Interviewer: The target is a BRO-N domain-containing protein from Sphingopyxis.

Its sequence: MDTAHPIILEYTGNPIRAVVIDGRPWFVLNDVCRAFSLYMKNGQPQVDQPARRIAEEDQKFLRVHGKVGPRAVRLSSVRGLYEAVHPRTRRGLVPANAPTPAAANRFRRWIEGEAVPALERAAA

The starting minibinder: MTAKIELDYEELRILKEAVSSYTDDYAEKHVDTKGGEEIIQLLLRLSRKVLNEYFDMKAEYEAEKKKNQ

Predicted complex (target, then binder):
């Protein structure tokens, strides 16, 4: 019910808001897309692209503190982000701005090597 | 019980924009309210259906344009 105070992570100087809910990490989807240049069009992440690939149980809205004040933002679980970064092909087609394999690898390495460990340290 | 409708590309594009916009606006107003989370989950389910159909059709449309250029 209350506005969440995120843990601020970063990738190459780009902030990524995360929260821990019931012991599990959740990430602000827009922040991840911007930091890793996923689904970008005209300088803005097209969040609808990854959101459609993330299962309902792996995404949610939450009010989170941000730069311009609290806002309802879309969160994704780690599993949701893995689906979003490696979207399954539907009808044999892949979106033009889908992540490259290299971008997906950079994201997975960051999640496992930096983000999850940092969130575990903060929750301790 | 389910209902079915047929939409062309332009109708689906407009529907996608309407559902996405409404979902974001609803979440901003109601994420902290009693019953808001249930409605947001319904909106997430609806928006995923619409977005998946839209982006599948868009990808087909763009692929045909490239073959014809």
């Amino acid at each position: 019910m209350d506005t969440a105070h995120p843990i601020i992570l970063e990738y190459t100087g780009n902030p990524i808001r995360a929260v821990v809910i019931d012991g599990r990490p959740w990430f602000v989807l827009n922040d991840v897309c911007r930091a890793f240049s996923l689904y970008m069009k005209n300088g803005q992440p097209q969040v609808d692209q990854p959101a459609r690939r993330i299962a309902e149980e792996d995404q949610k809205f939450l009010r989170v503190h941000g730069k311009v004040g609290p806002r309802a933002v879309r969160l994704s679980s780690v599993r949701g982000l893995y689906e979003a970064v490696h979207p399954r092909t539907r009808r044999g087609l892949v979106p033009a701005n889908a992540p490259t394999p290299a971008a997906a690898n950079r994201f997975r390495r960051w999640i496992e090597g930096e983000a999850v460990p940092a969130l575990e340290r903060a929750a301790a | 019980m389910t209902a079915k409708i047929e939409l062309d590309y332009e109708e689906l594009r407009i529907l996608k924009e309407a559902v996405s916009s409404y979902t974001d606006d609803y979440a901003e107003k109601h994420v902290d309210t009693k019953g808001g989370e249930e409605i947001i989950q319904l909106l997430l389910r609806l928006s995923r259906k619409v977005l998946n159909e839209y982006f599948d059709m868009k990808a087909e449309y763009e692929a045909e344009k490239k073959k014809n250029q």

Designer: Every structure and binding outcome here is a computational prediction, not a measurement.

Interviewer: How would you categorise Ser20Asp/Asp56Glu in the binder: affinity-enhancing, affinity-reducing or neutral?

Designer: Strongly affinity-reducing, by prediction. In the parent, meaning the best design so far, Ser20 on the first helix hydrogen-bonds to target Asp48, and Asp56 on the second forms a salt bridge with target Arg90. The variant has no reliable docking position. An aspartate facing Asp48 plausibly repels it, but either swap could be responsible.

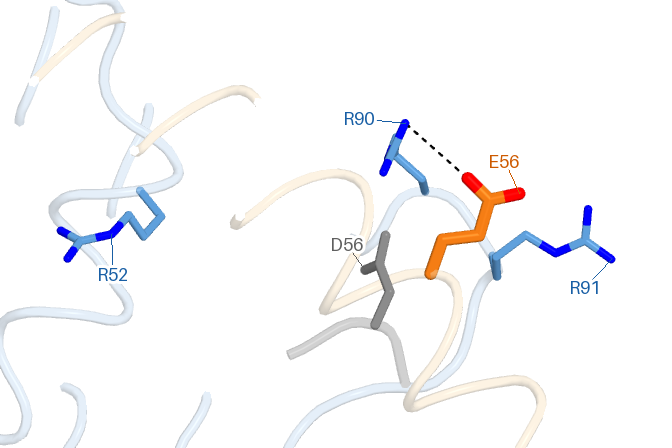
Asp56Glu near target Arg52, Arg90 and Arg91, with the old side chain gray, the new one orange and target residues blue, as in every close-up. In every panel, a dashed line is a polar contact in that particular model; the text follows the consensus of the predictions, so the two can differ.

Interviewer: Does Glu28Arg/Asp32Glu leave binding intact?

Designer: No, predicted binding is badly impaired. Binder Glu28, on the first helix, and Asp32, in the following loop, both form salt bridges with target Arg63, and both bridges disappear. Arg28 only grazes the target, although Glu32 reaches target Leu62 and the Arg63 backbone. A positive charge probably suits this arginine-rich patch poorly.

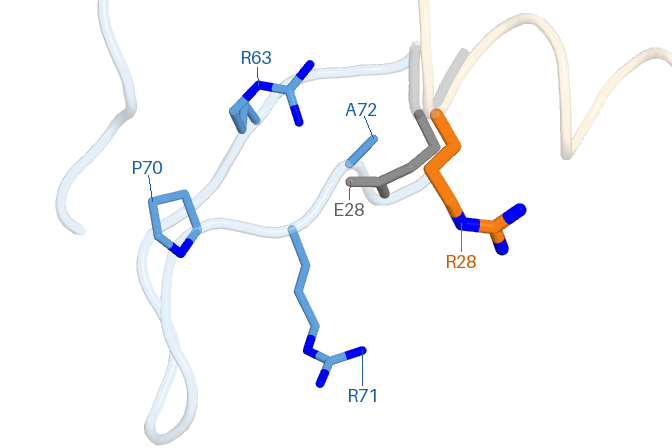
Glu28Arg with target Arg63, Arg71 and Ala72.

Interviewer: How does Thr23Met compare with the parent?

Designer: It probably matches it. Either side chain rests against target Phe61 from the first helix, while a few contacts along the second helix drop away. Methionine offers no evident net gain, so the parent stays.

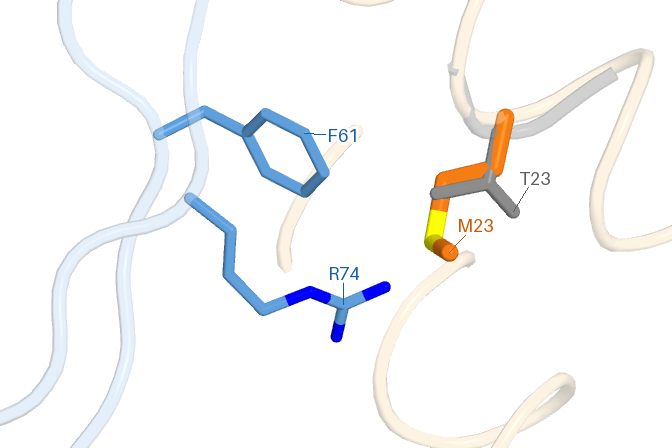
Thr23Met beside target Phe61 and Arg74.

Interviewer: Give me a call on Ala27Leu/Glu28Trp: keep, cut or indifferent?

Designer: Cut; predicted binding is far worse. Binder Ala27 lies against target Phe61, while Glu28 pairs with target Arg63 and hydrogen-bonds to the backbone of target Ala72. With both enlarged, no convincing complex emerges. Crowding, the lost charge or both could explain it.

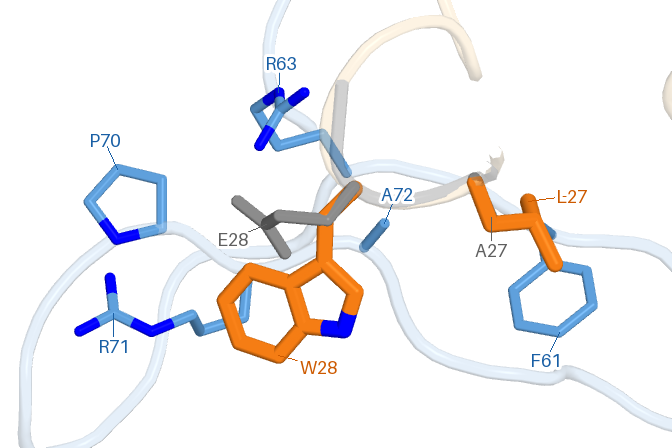
Ala27Leu/Glu28Trp laid onto the parent's pose, near target Phe61, Arg63 and Ala72.

Interviewer: What would you expect from Glu53Arg/Asp56Ala?

Designer: Expect weaker binding. On the binder's second helix, Glu53 only brushes target Arg90, but Asp56 forms a salt bridge with it. Neither replacement holds a lasting contact, and binder Glu60 loses its bridge to target Arg91. This basic loop seems to prefer acidic partners.

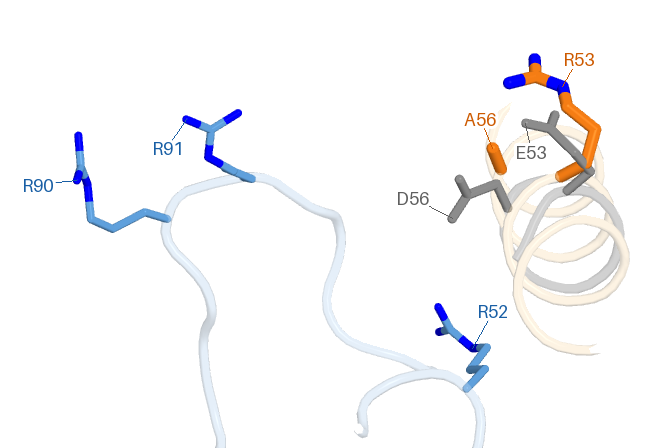
Glu53Arg/Asp56Ala facing target Arg52, Arg90 and Arg91.

Interviewer: Could Glu60His weaken the interaction?

Designer: Yes, it likely does. Binder Glu60, further along that helix, pairs with target Arg91 and leans on target Leu93. Histidine keeps neither contact, and binder Ala59 also leaves Leu93. As a lone swap, this points to the value of the glutamate, whose charge a mostly neutral ring cannot supply.

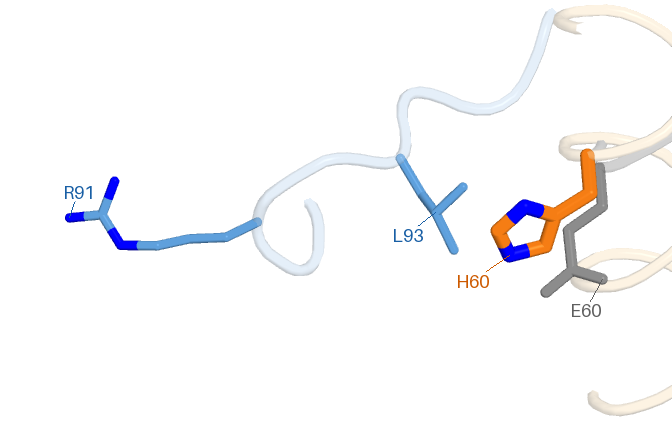
Glu60His near target Arg91 and Leu93.

Interviewer: Which category does Glu28Val/Glu53Gln fall into?

Designer: Affinity-reducing, and by a wide predicted margin. The binder no longer settles into a credible position. Valine cannot reproduce Glu28's salt bridge to target Arg63 or its side-chain hydrogen bonding. Glu53 hardly meets target Arg90, so I suspect position 28, though the swaps aren't separated.

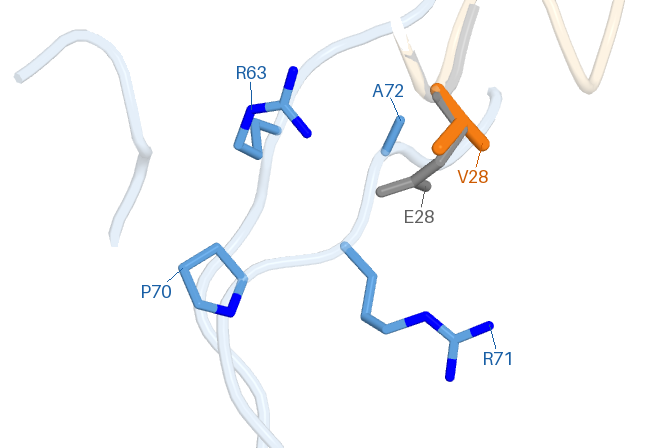
Glu28Val with target Arg63, Arg71 and Ala72.

Interviewer: Does binding survive Glu28Asn/Gln41Arg intact?

Designer: No, it is predicted to weaken. Binder Asn28 keeps the hydrogen bonds to target Arg63 and Ala72, but loses the salt bridge and the packing against Arg71 and Ala72. On the second helix, Arg41 leans on target Glu56, which Gln41 only skims. Hydrogen bonds alone may not replace glutamate's charge and reach.

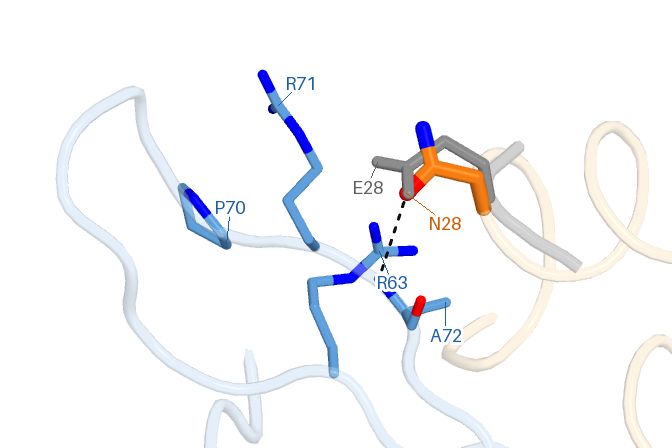
Glu28Asn with target Arg63, Arg71 and Ala72.

Interviewer: Evaluate Arg48Asn/Leu51Phe against the parent.

Designer: It probably underperforms by a long way. Midway along the second helix, binder Arg48 hydrogen-bonds to the backbones of target Arg52 and Ile54 and lies against Ile54. The shorter asparagine keeps the Ile54 bond but otherwise just touches Arg52. Binder Phe51 covers target Asp48 and Arg52 as leucine does, so the clearer local loss is at position 48.

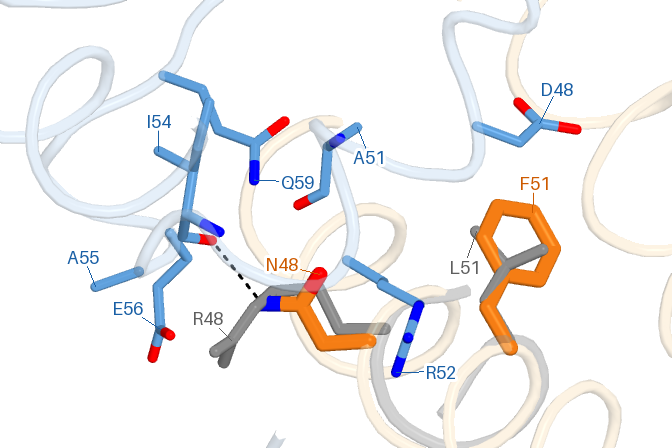
Arg48Asn/Leu51Phe near target Asp48, Arg52 and Ile54.

Interviewer: Keep or cut Arg45Lys/Arg48Asn?

Designer: Cut; modelled binding worsens. Binder Lys45, a turn before position 48, still rests on target Glu56 but lacks Arg45's hydrogen bond to it. Asn48 again gives up the bond to the target's Arg52 backbone. With Asn48 in two losing pairs, I infer that arginine's reach matters there.

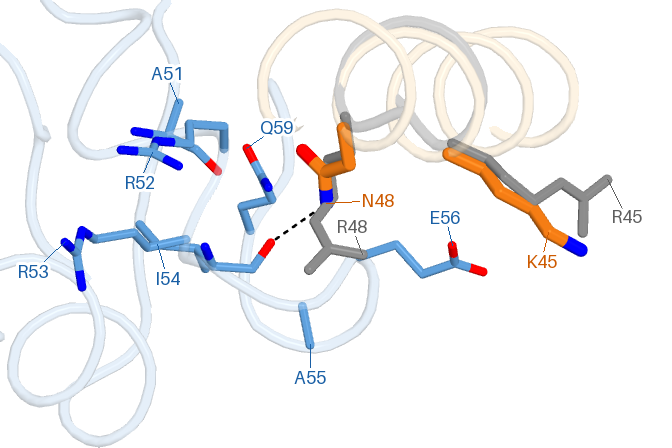
Arg45Lys/Arg48Asn near target Arg52, Ile54 and Glu56.

Interviewer: What should I expect from Glu37Gln?

Designer: Stronger binding, probably. Binder Glu37, early in the second helix, has no stable partner, whereas glutamine hydrogen-bonds to the backbone of target Phe61. An amide can donate a hydrogen bond where a carboxylate cannot, which may explain the gain. Binder Val31 also picks up target Leu62 and Ala72, though Glu28 stops packing against Ala72. This becomes the parent.

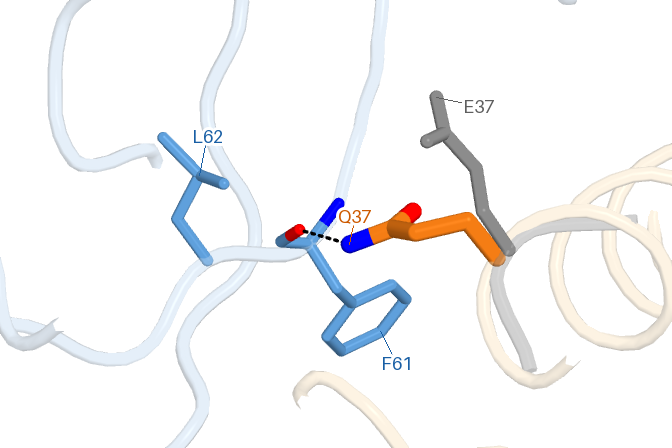
Glu37Gln beside target Phe61 and Leu62.

Interviewer: Might Leu44Asn loosen the binder's hold?

Designer: Yes, that is the prediction. Binder Leu44, on the second helix, nestles against target Gln59 and Phe61. Asparagine trades that for a hydrogen bond to target Arg74, and binder Arg48 and Asn52 lose contacts too. Even with a new salt bridge from binder Arg45 to target Glu56, polar contacts apparently don't repay the lost hydrophobic packing.

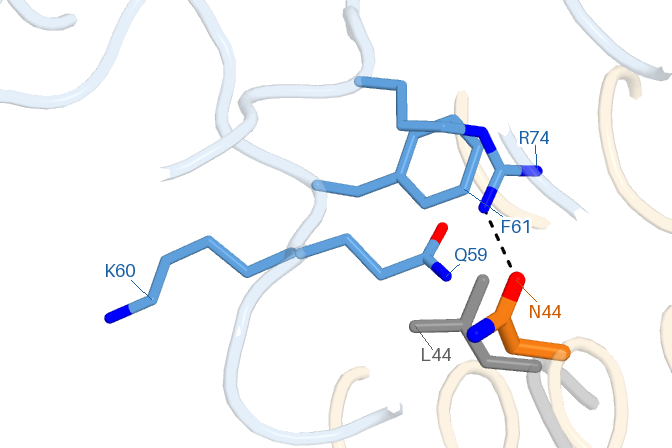
Leu44Asn with target Gln59, Phe61 and Arg74.

Interviewer: How would you classify Lys16Tyr/Leu51Phe?

Designer: As affinity-enhancing in the prediction. Binder Lys16, on the first helix, scarcely reaches target Asp48, while tyrosine both lies against it and hydrogen-bonds to it. Phe51 retains leucine's partners, target Asp48 and Arg52. Binder Asp56 gains a salt bridge to Arg52, although binder Arg48 loses its bond to that residue's backbone. Tyrosine's ring and hydroxyl offer the more visible explanation, but the credit belongs to the pair, and both enter the parent.

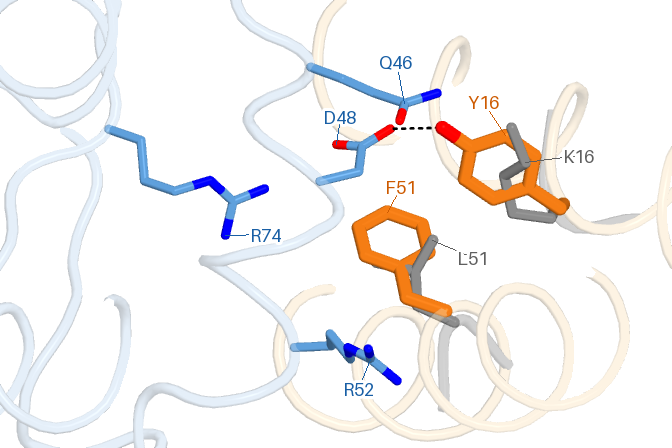
Lys16Tyr/Leu51Phe around target Asp48 and Arg52.

Interviewer: Does Glu28Leu/Gln37Ile preserve binding?

Designer: No, predicted binding falls sharply. Binder Leu28 touches target Phe61 and Ala72 but loses the salt bridge to Arg63, and Ile37 cannot make glutamine's bond to the Phe61 backbone. The binder shifts, with its Tyr16 and Ser20 leaving target Asp48, and new salt bridges from its Asp24 don't rescue it. The two polar side chains may help hold it in register.

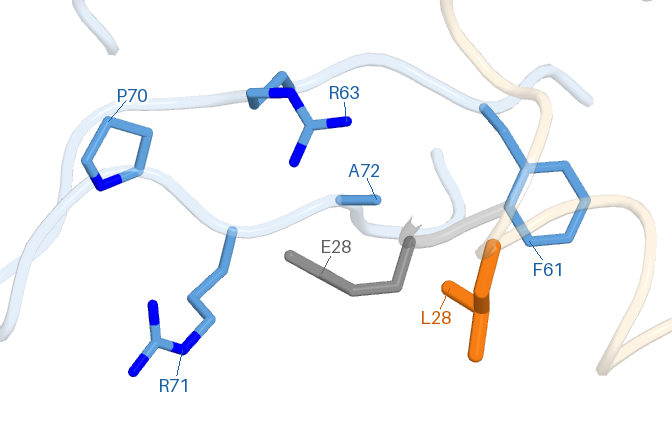
Glu28Leu with target Phe61, Arg63 and Ala72.

Interviewer: How does Arg48His measure up to the parent?

Designer: It probably falls far short. Binder His48 touches target Ala55 but loses arginine's packing and backbone hydrogen bond at target Ile54. Binder Tyr16 and Ser20 also let go of target Asp48. This swap comes alone and, like asparagine, shortens the side chain, supporting the idea that arginine's length helps seat the binder.

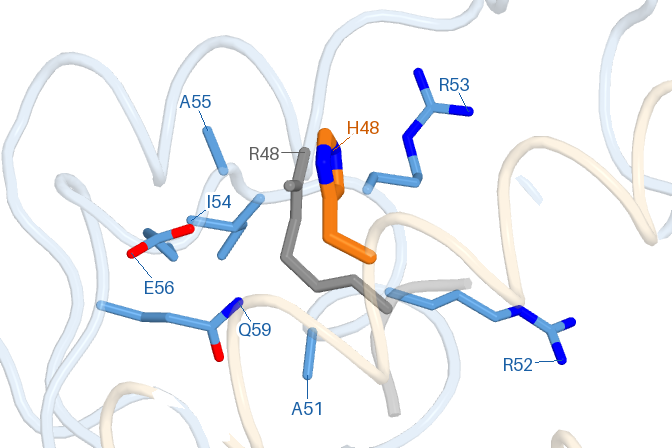
Arg48His near target Arg52, Ile54 and Ala55.

Interviewer: Your call on Phe51Leu/Asp56Glu?

Designer: Cut; predicted binding declines. Binder Leu51 meets the same target residues as phenylalanine. Glu56 keeps aspartate's salt bridge to target Arg52 and stays against the Arg90 loop, but loses the bridge to Arg90 itself. The longer acid may fit less well between the arginines, or the smaller Leu51 may cover less surface.

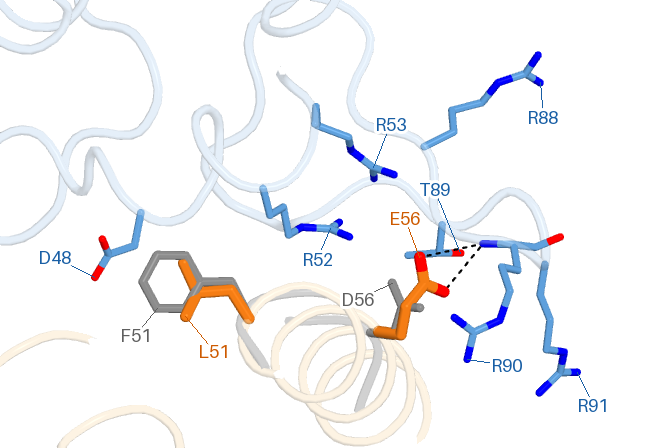
Phe51Leu/Asp56Glu near target Asp48, Arg52 and Arg90.

Interviewer: What do you expect of Thr23Leu/Gln41Arg?

Designer: Expect tighter binding, probably. Binder Leu23 sits against target Phe61, as threonine does, and Arg41 only grazes target Glu56. In the binder's loop, Asp32 gains a backbone hydrogen bond with target Met1 and packs against Arg63. Leucine may suit the aromatic ring better, yet methionine there brings no gain, and these contacts don't clearly explain the improvement. Both swaps are kept.

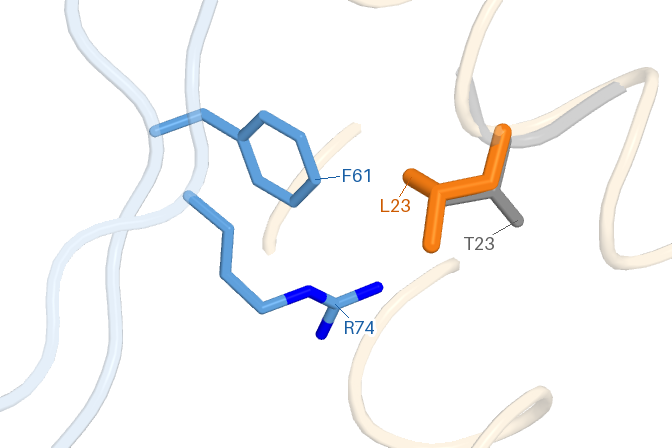
Thr23Leu beside target Phe61 and Arg74.

Interviewer: Which design comes out best overall?

Designer: That one, carrying Lys16Tyr/Thr23Leu/Glu37Gln/Gln41Arg/Leu51Phe. It is predicted to bind far better than the starting design, with a confidently modelled interface.

Its sequence: MTAKIELDYEELRILYEAVSSYLDDYAEKHVDTKGGQEIIRLLLRLSRKVFNEYFDMKAEYEAEKKKNQ

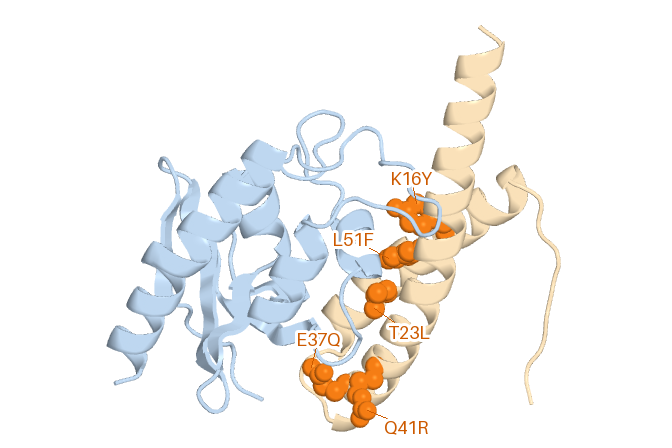
The final complex, with the target pale blue, the binder pale orange and side chains that differ from the start as orange spheres.

Interviewer: So what does this target want from a binder?

Designer: The predictions favor a nonpolar cover for target Phe61, supplied by binder Leu23, Ala27, Val31, Ile40 and Leu44, with Gln37 bonding to the target backbone beside it. They favor acids opposite the target's arginines: binder Glu28 and Asp32 at Arg63, Asp56 at Arg52 and Arg90, Glu53 at Arg90, and Glu60 at Arg91. Around target Asp48 and Arg52, they favor the hydrogen bonds of binder Tyr16, Ser20 and Asn52, alongside the rings of Phe51 and Phe55. Binder position 48 does best with a long arginine reaching the backbone of target Ile54.

The clearest things to avoid, each seen in a lone swap, are the shorter histidine at binder position 48, polar asparagine at 44 and histidine in place of the acid at 60. Every variant that replaces Glu28 or Asp56, or puts an acid at 20, is also predicted to bind worse, though always with a second swap that may share the blame.